Scientist: The target is a sulfotransferase family protein from Alteromonadaceae, with this sequence: MRIAMWSGPRNLSTAMMYAFGARADCAVWDEPFYAPFLHIGGRPDPMLDTIFDKEETNPENVANRCAGLIPDNKSLFYQKHMPQHMLEGFPLDWMDAVKHVFLIRHPARVITSYTKKNGVPTLSDIGVKEQADLFASLTKKHSGTPIVIDSGDIRSNPAAYLEALCNALNIAWDPAMLSWPAGGHKSDGAWAPHWYPEVWKSTGFAGPEGPVPEVPDVLQPLLNEAMGYYKQLAAFKLTLPG

The starting design is a 66-residue minibinder: MATAFRYDGLFFLFVREPGGFTLRVFYRGRVREFEFPDDDDDDDDSDSSRDAFFSFYRYVKERIKR

Modelled complex:
């Protein structure tokens, strides 16, 4: 089984990859379309030369691998994807060969996280519109609805929500997903030495998030727009039984 | 760890350190240095530092003038 996990920025995407990578039956791929996105989109990264040397830059070849043989004779292939990497003209037919999961986060939390270090975000910097648009496209094209899971729910009760996710995917629950060794994963993308030193310190999910933060008045129009897209996705999110 | 790269007519030196990274930007014989601490902890995953780099880069030509 192949699993595409779609996340916007400022979410648990690498932690989720490490959780799935802790399964003995699962191979992982870190941001398959990042190298094509950098190459064709002309976007800077300090590790560009290393990324282009070690990662596949041809989007057709990436798509063929996403839909192709599962690596290392594993039964599961977890692919950490970001919708913003899917440039116009990139192949989409590979998406018929995978199960789709959307990892969402409350936009007030995304905006607050972004503004700590970076000026005022645009809607595109939040990424929830790109998630909602892809979800709608996949739902329209495919007979089934993609799975949605909220990072706040995962952080509140990782064992319960990861088990619910496994059940929804029709895969066995594996408690090994609750923890991972510090230092990252052998399948981390070539960019990881520059971007992952903080997440390399983690060995499990962080505890519950506090109350939804207040967003400054100047950012309320942005929050309201992002909430419209978030609510479209959140209407389908996994809930626990009972 | 230090990585030199060139982009959009500018030359950069990226220096990865414990707890953050530094960018040195070389423009018209001037050198400007900018520091980017990592997040406090556990709020988010790997995207924080990469977003800080891309956010800075979006406005880099304005930032290096003043």
């Amino acid at each position: 089984m192949r699993i595409a996990m779609w996340s916007g920025p400022r979410n648990l995407s690498t932690a989720m990859m490490y959780a799935f990578g802790a399964r003995a039956d699962c191979a992982v791929w870190d941001e398959p379309f990042y190298a094509p996105f950098l190459h064709i989109g002309g976007r800077p990264d300090p590790m560009l030369d290393t990324i282009f040397d070690k990662e596949e830059t041809n989007p057709e070849n990436v798509a063929n691998r996403c839909a192709g043989l599962i690596p290392d004779n594993k039964s599961l292939f977890y692919q950490k994807h970001m919708p913003q990497h899917m440039l116009e003209g990139f192949p989409l037919d590979w998406m018929d060969a995978v199960k789709h999961v959307f990892l969402i986060r409350h936009p007030a939390r995304v905006i607050t996280s972004y503004t700590k270090k970076n000026g005022v975000p645009t809607l595109s910097d939040i990424g929830v519109k790109e998630q909602a648009d892809l979800f709608a496209s996949l739902t329209k094209k495919h007979s089934g609805t993609p799975i949605v899971i909220d990072s706040g729910d995962i952080r509140s009760n990782p064992a319960a929500y990861l088990e619910a996710l496994c059940n929804a995917l029709n895969i066995a629950w594996d408690p090994a997903m609750l923890s991972w060794p510090a230092g990252g994963h052998k399948s981390d993308g070539a960019w990881a030495p520059h971007w992952y030193p903080e997440v390399w310190k983690s060995t499990g999910f962080a505890g519950p998030e506090g109350p939804v933060p207040e967003v400054p008045d100047v950012l309320q129009p942005l929050l309201n727009e992002a909430m419209g897209y978030y609510k479209q996705l959140a209407a389908f999110k996994l809930t626990l039984p009972g | 760890m230090a990585t030199a790269f060139r982009y959009d007519g500018l030359f950069f030196l990226f220096v990865r350190e414990p707890g953050g990274f530094t960018l040195r930007v070389f423009y018209r014989g001037r050198v400007r240095e900018f520091e980017f601490p990592d997040d406090d902890d556990d709020d988010d995953d790997s995207d924080s530092s990469r977003d800080a780099f891309f956010s800075f880069y979006r406005y880099v030509k304005e930032r290096i003038k003043r």

What is the site like?

Colleague: The target offers nonpolar and ring surfaces at Tyr34, Pro44, Pro46, His194 and Trp195, met by the binder's strands and second helix. An acidic stretch of the binder runs past the target's Arg10, Arg105 and Lys117, and also approaches its Glu31 and Glu198. Everything said here about structures and binding comes from computational prediction rather than measurement.

Scientist: Does Phe54Asp make the binder bind the target better?

Colleague: No, it is predicted to bind worse. In the binder's second helix, Phe54 rests against the target's Tyr34 and Pro44. Aspartate pairs with target Arg43 instead, and the pose shifts. The salt bridge apparently cannot replace the ring's packing.

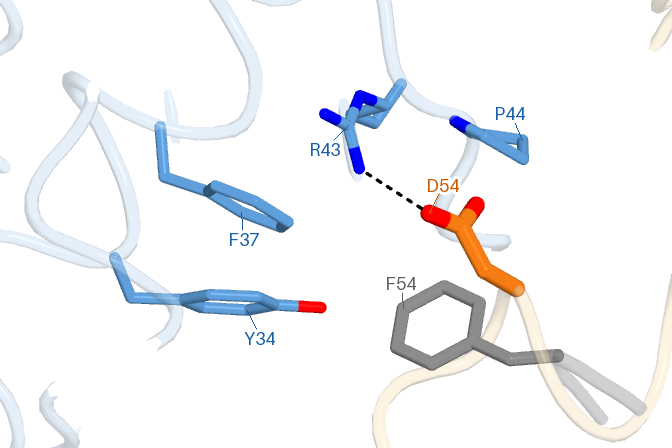
Phe54Asp, with the old side chain gray, the new one orange, and target Tyr34, Phe37, Arg43 and Pro44 blue. Here and below, any dashes link polar atoms that lie close in one sampled model; the description keeps to bonds found in a majority of the models.

Scientist: Is binding gained or reduced with Tyr7Ile and Phe53Tyr together?

Colleague: Greatly reduced, by prediction. On the first strand, isoleucine gives up tyrosine's hydrogen bonds to the backbone of target Gly42 and Arg43, touching only Pro44. In the second helix, the new tyrosine keeps target Pro46 and Trp195 but loses Pro44. Either change could be responsible.

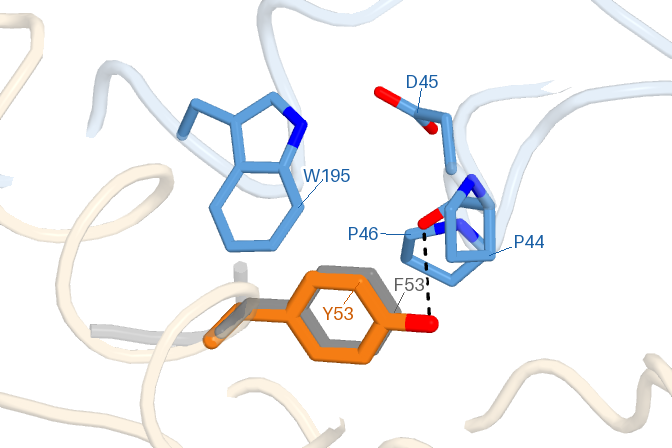
Phe53Tyr beside target Pro44, Asp45, Pro46 and Trp195.

Scientist: Do Asp43Leu and Ser46Gly reduce the binder's affinity?

Colleague: No, they raise the predicted affinity, and this becomes the parent sequence. In the first helix, Asp43 pairs with target Arg105 but sits near the like-charged Glu209; leucine lies against target Glu198, while binder Asp41 takes over the salt bridge. In the following loop, glycine sheds serine's packing but hydrogen-bonds to target Thr14 through its backbone. Less repulsion and less crowding may both help, though their effects are not separated.

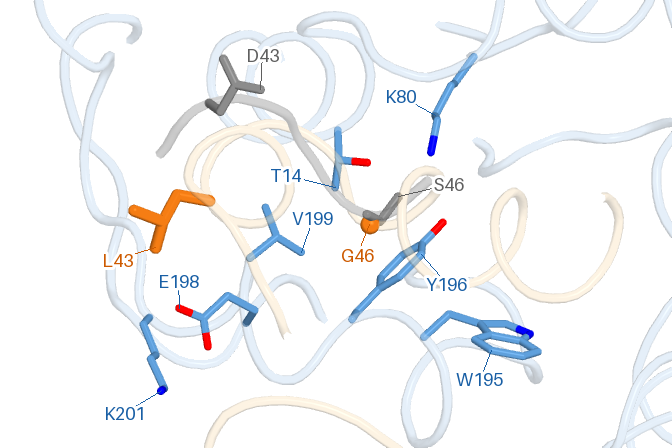
Ser46Gly and Asp43Leu among target Thr14, Tyr196, Glu198 and Val199.

Scientist: Is the Asp39Asn variant worth synthesizing if my goal is tighter binding?

Colleague: No, it is expected to bind worse. This loop aspartate touches target Lys116 and forms a salt bridge with Lys117, whereas asparagine merely rests against Lys117. The side chains are similar in size, so the missing charge is the likely cost.

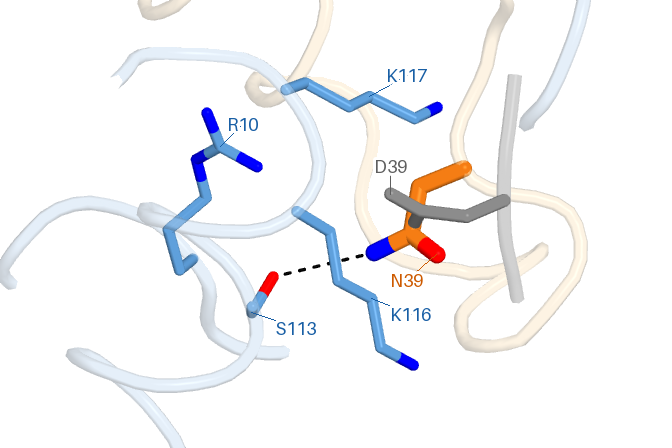
Asp39Asn near target Arg10, Lys116 and Lys117.

Scientist: Would Phe53Tyr alone help or hurt the interaction?

Colleague: Hurt, and badly, in the prediction. The ring again stays on target Pro46 and Trp195 and leaves Pro44. Only a hydroxyl is added, which suggests that this nonpolar patch poorly accommodates a group needing space and a hydrogen-bond partner.

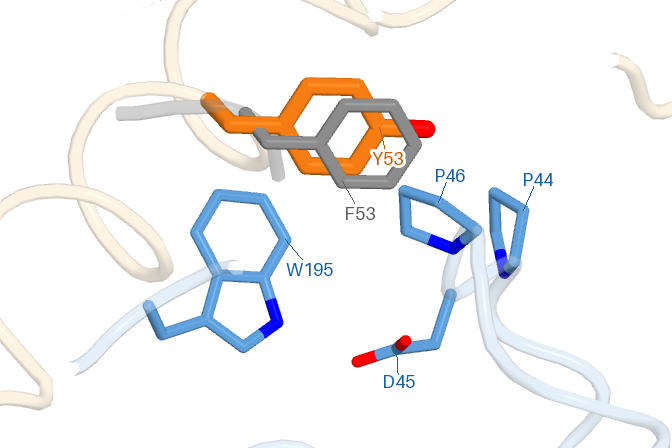
Phe53Tyr with target Pro44, Pro46 and Trp195.

Scientist: Does Phe14Ala make it bind better?

Colleague: No, computed binding is worse. From the second strand, Phe14 spans the target's Pro46, His194 and Trp195. Alanine reaches only Pro46, probably leaving the other surfaces poorly covered.

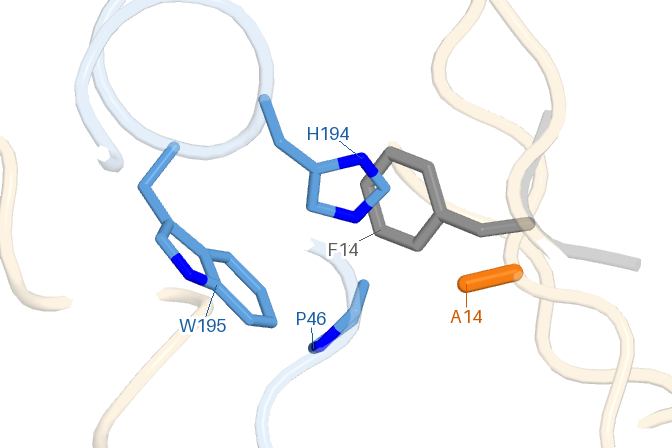
Phe14Ala facing target Pro46, His194 and Trp195.

Scientist: Is binding gained or reduced with Phe5Tyr?

Colleague: Reduced, as modelled. Either ring on this first-strand position touches target Pro46, so the local contact doesn't explain it. Elsewhere, salt bridges to the target's Arg10 and Lys117 are rearranged or lost.

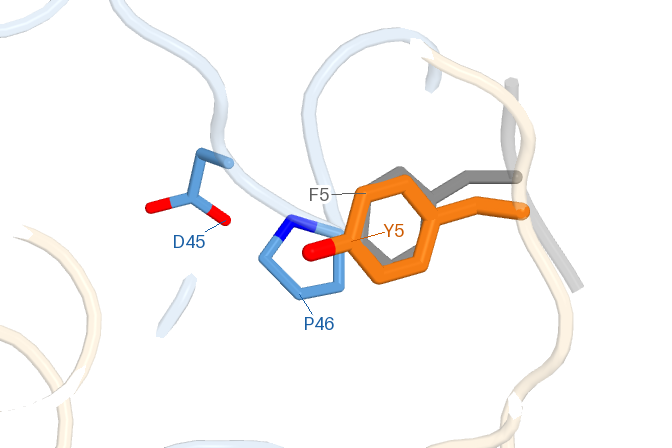
Phe5Tyr beside target Asp45 and Pro46.

Scientist: Does Gly46Asp reduce affinity for the target?

Colleague: Yes, predicted affinity falls sharply. Glycine makes just a backbone hydrogen bond to target Thr14. Aspartate bonds to the target's Thr14 and Tyr196 and pairs with Lys80, but also comes close to Glu31, while binder Asp39 and Asp51 lose salt bridges. Burying a carboxylate near another may cost more than the added contacts return.

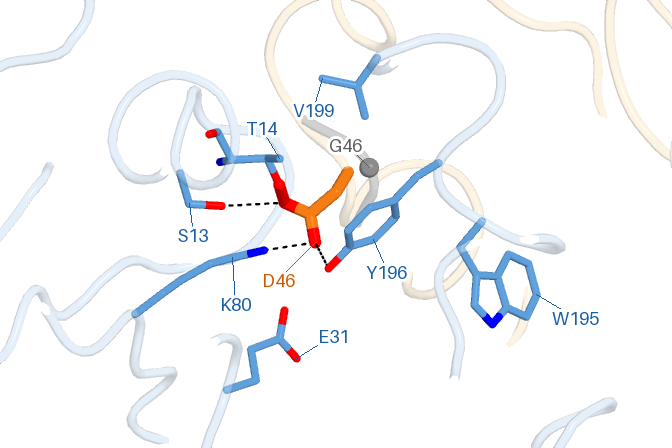
Gly46Asp among target Thr14, Glu31, Lys80 and Tyr196.

Scientist: Is a design with Tyr7Phe and Phe21Met worth synthesizing for tighter binding?

Colleague: Yes, likely so: predicted binding improves, and both changes join the parent sequence. Phe7 gives up the hydrogen bond to target Gly42, but keeps its packing along Gly42, Arg43 and Pro44 and adds Leu48. On the third strand, methionine preserves the contact with target Trp195. Binder Arg16 also gains a salt bridge to target Glu198. A better nonpolar fit is plausible, but neither change can take sole credit.

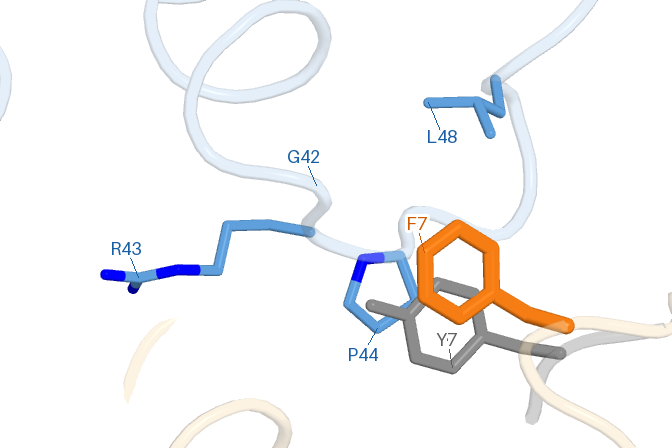
Tyr7Phe against target Gly42, Arg43, Pro44 and Leu48.

Scientist: Would Asp38Phe help or hurt?

Colleague: It is predicted to help, and it is carried forward. The loop aspartate sits against target Glu198, negative beside negative. Phenylalanine keeps the contact without the charge, so relief of repulsion is the likely reason. Binder Arg16 also picks up contacts with the target's Pro197 and His194 backbone.

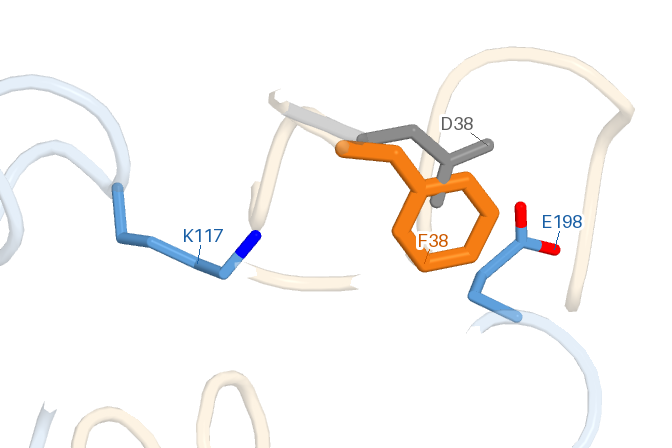
Asp38Phe near target Lys117 and Glu198.

Scientist: Do Arg16Phe and Arg50Gln make it bind better?

Colleague: No, modelled binding is far worse. On the second strand, phenylalanine touches target His194 but loses arginine's hydrogen bond there, its Pro197 contact and its Glu198 salt bridge. In the second helix, glutamine keeps target Tyr34 but trades the Glu31 salt bridge and Trp195 for Phe37, Leu38 and Arg43. Both changes remove a positive partner from a target glutamate, a plausible shared cause.

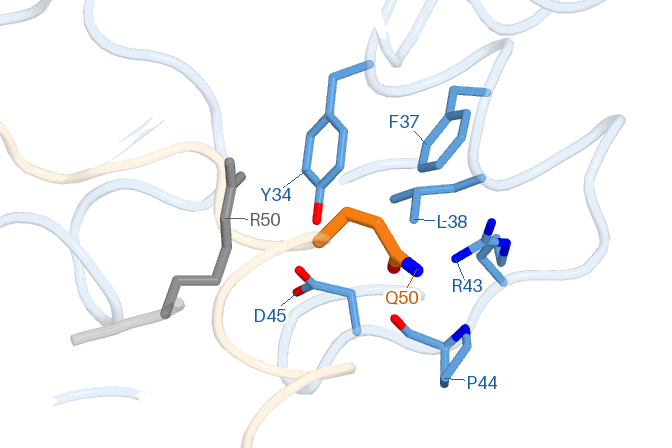
Arg50Gln, with the old binder laid onto the new pose, near target Tyr34, Phe37, Leu38 and Arg43.

Scientist: Is binding gained or reduced with Asp39Glu and Arg50Val?

Colleague: Much reduced, in the prediction. Glutamate touches target Lys116 just as aspartate does. Valine retains the target's Tyr34 and Trp195 but cannot pair with Glu31. That points toward Arg50's charge, although the change is not isolated.

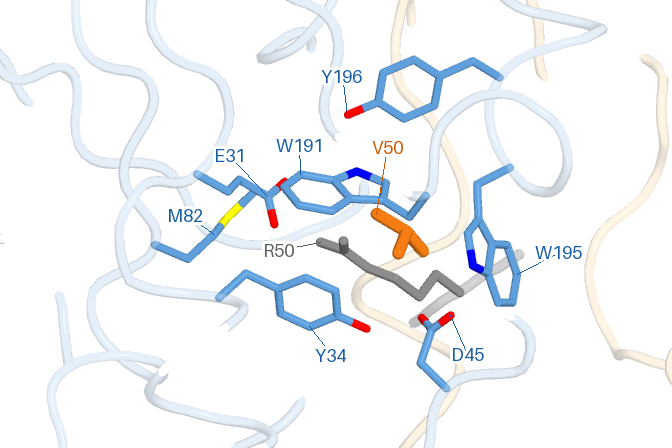
Arg50Val among target Glu31, Tyr34 and Trp195.

Scientist: Do Phe38Asp and Phe53Tyr reduce affinity?

Colleague: Yes, computed affinity drops steeply. Aspartate restores the like charge beside target Glu198. Tyrosine this time keeps the parent's contacts with target Pro44 and Trp195, so any cost there would presumably come from housing the hydroxyl. Both may contribute, given the earlier single changes.

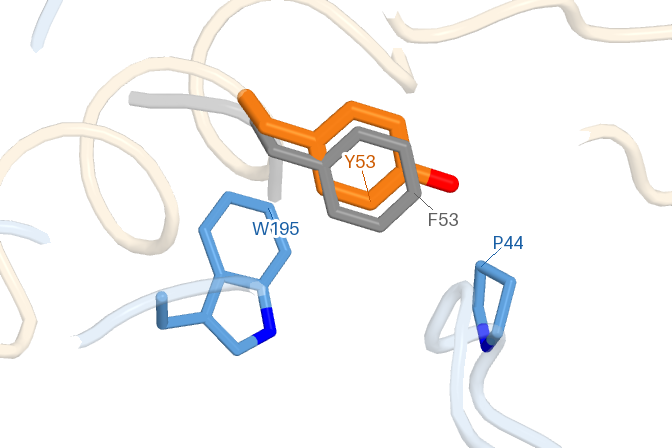
Phe53Tyr with target Pro44 and Trp195.

Scientist: Is Thr3Ile with Tyr57Lys worth synthesizing for tighter binding?

Colleague: No, it is expected to bind far worse. On the first strand, isoleucine keeps target His194 and adds Pro46. In the second helix, lysine still touches target Pro44 but brings positive charge near Arg43, and binder Phe54 loses its contact with that proline. Repulsion and looser packing could explain it, though the isoleucine cannot be cleared.

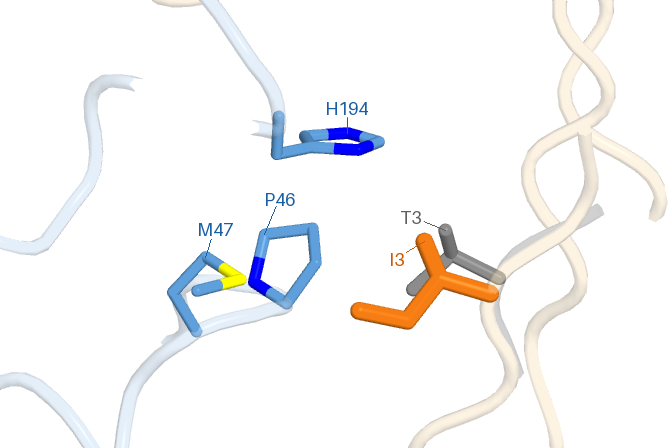
Thr3Ile beside target Pro46, Met47 and His194.

Scientist: Would Phe26Glu help or hurt the interaction?

Colleague: Neither, really; predicted binding is about the same, and the parent sequence stays. Neither residue at this third-strand position makes lasting contact with the target, which probably explains why so large a chemical change matters so little.

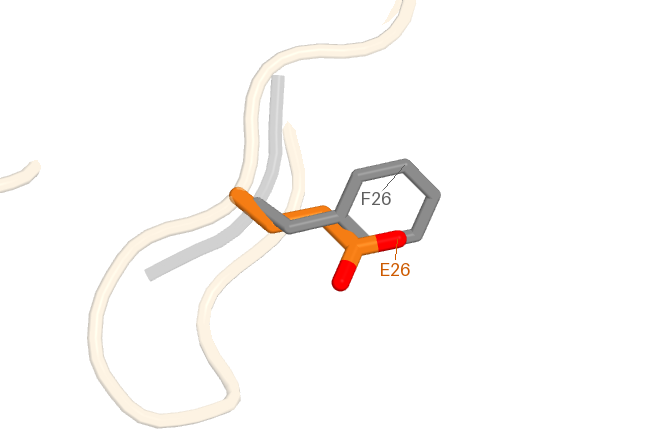
Phe26Glu, with no target residue close enough to be drawn.

Scientist: Do Phe14Tyr and Leu43Asp make it bind better?

Colleague: No, it is predicted to bind much worse. Tyrosine holds the target's His194 and Trp195 but loses Pro46. Aspartate lies against target Leu12 and Ala206, without leucine's backbone hydrogen bond to Ser202, and binder Asp41 loses its salt bridge to target Arg105. Added polarity at either position may be the cause.

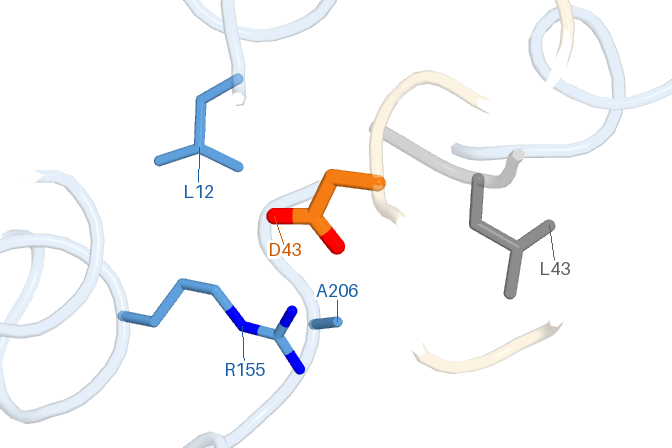
Leu43Asp, with the old binder laid onto the new pose, near target Leu12, Arg155 and Ala206.

Scientist: Which design is best overall?

Colleague: The one carrying Tyr7Phe, Phe21Met, Asp38Phe, Asp43Leu and Ser46Gly. It is predicted to bind far better than the start, with a confidently modelled interface. Its sequence is: MATAFRFDGLFFLFVREPGGMTLRVFYRGRVREFEFPFDDDDLDDGDSSRDAFFSFYRYVKERIKR

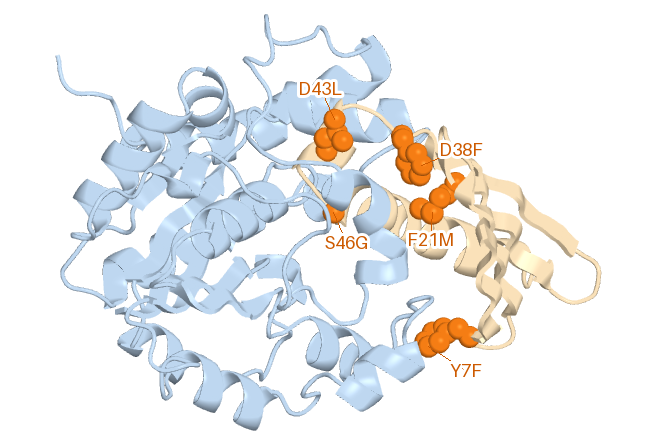
The whole final complex, with the target pale blue, the binder pale orange, and side chains that differ from the start as orange spheres.

Scientist: So what does this target want from a binder?

Colleague: The predictions favor nonpolar rings over the target's Tyr34, Pro44, Pro46, His194 and Trp195. Single changes support phenylalanine at binder positions 5, 14, 53 and 54. Binder Phe7, Met21 and Tyr57 extend that cover, though their evidence comes from paired changes.

They also favor charges matched to their neighbors. On the binder, that means Arg50 facing target Glu31, Arg16 and an uncharged Phe38 facing target Glu198, and Asp39 near the target's lysines. Binder Leu43 and Gly46 suit the acidic stretch. Support for the arginines and the leucine likewise comes only from pairs.

By these predictions, avoid adding a hydroxyl at binder position 5 or especially 53, removing the rings at 14 or 54, and placing aspartate at 38 or 46, or probably 43. A new salt bridge is not enough when it sacrifices packing or brings like charges together.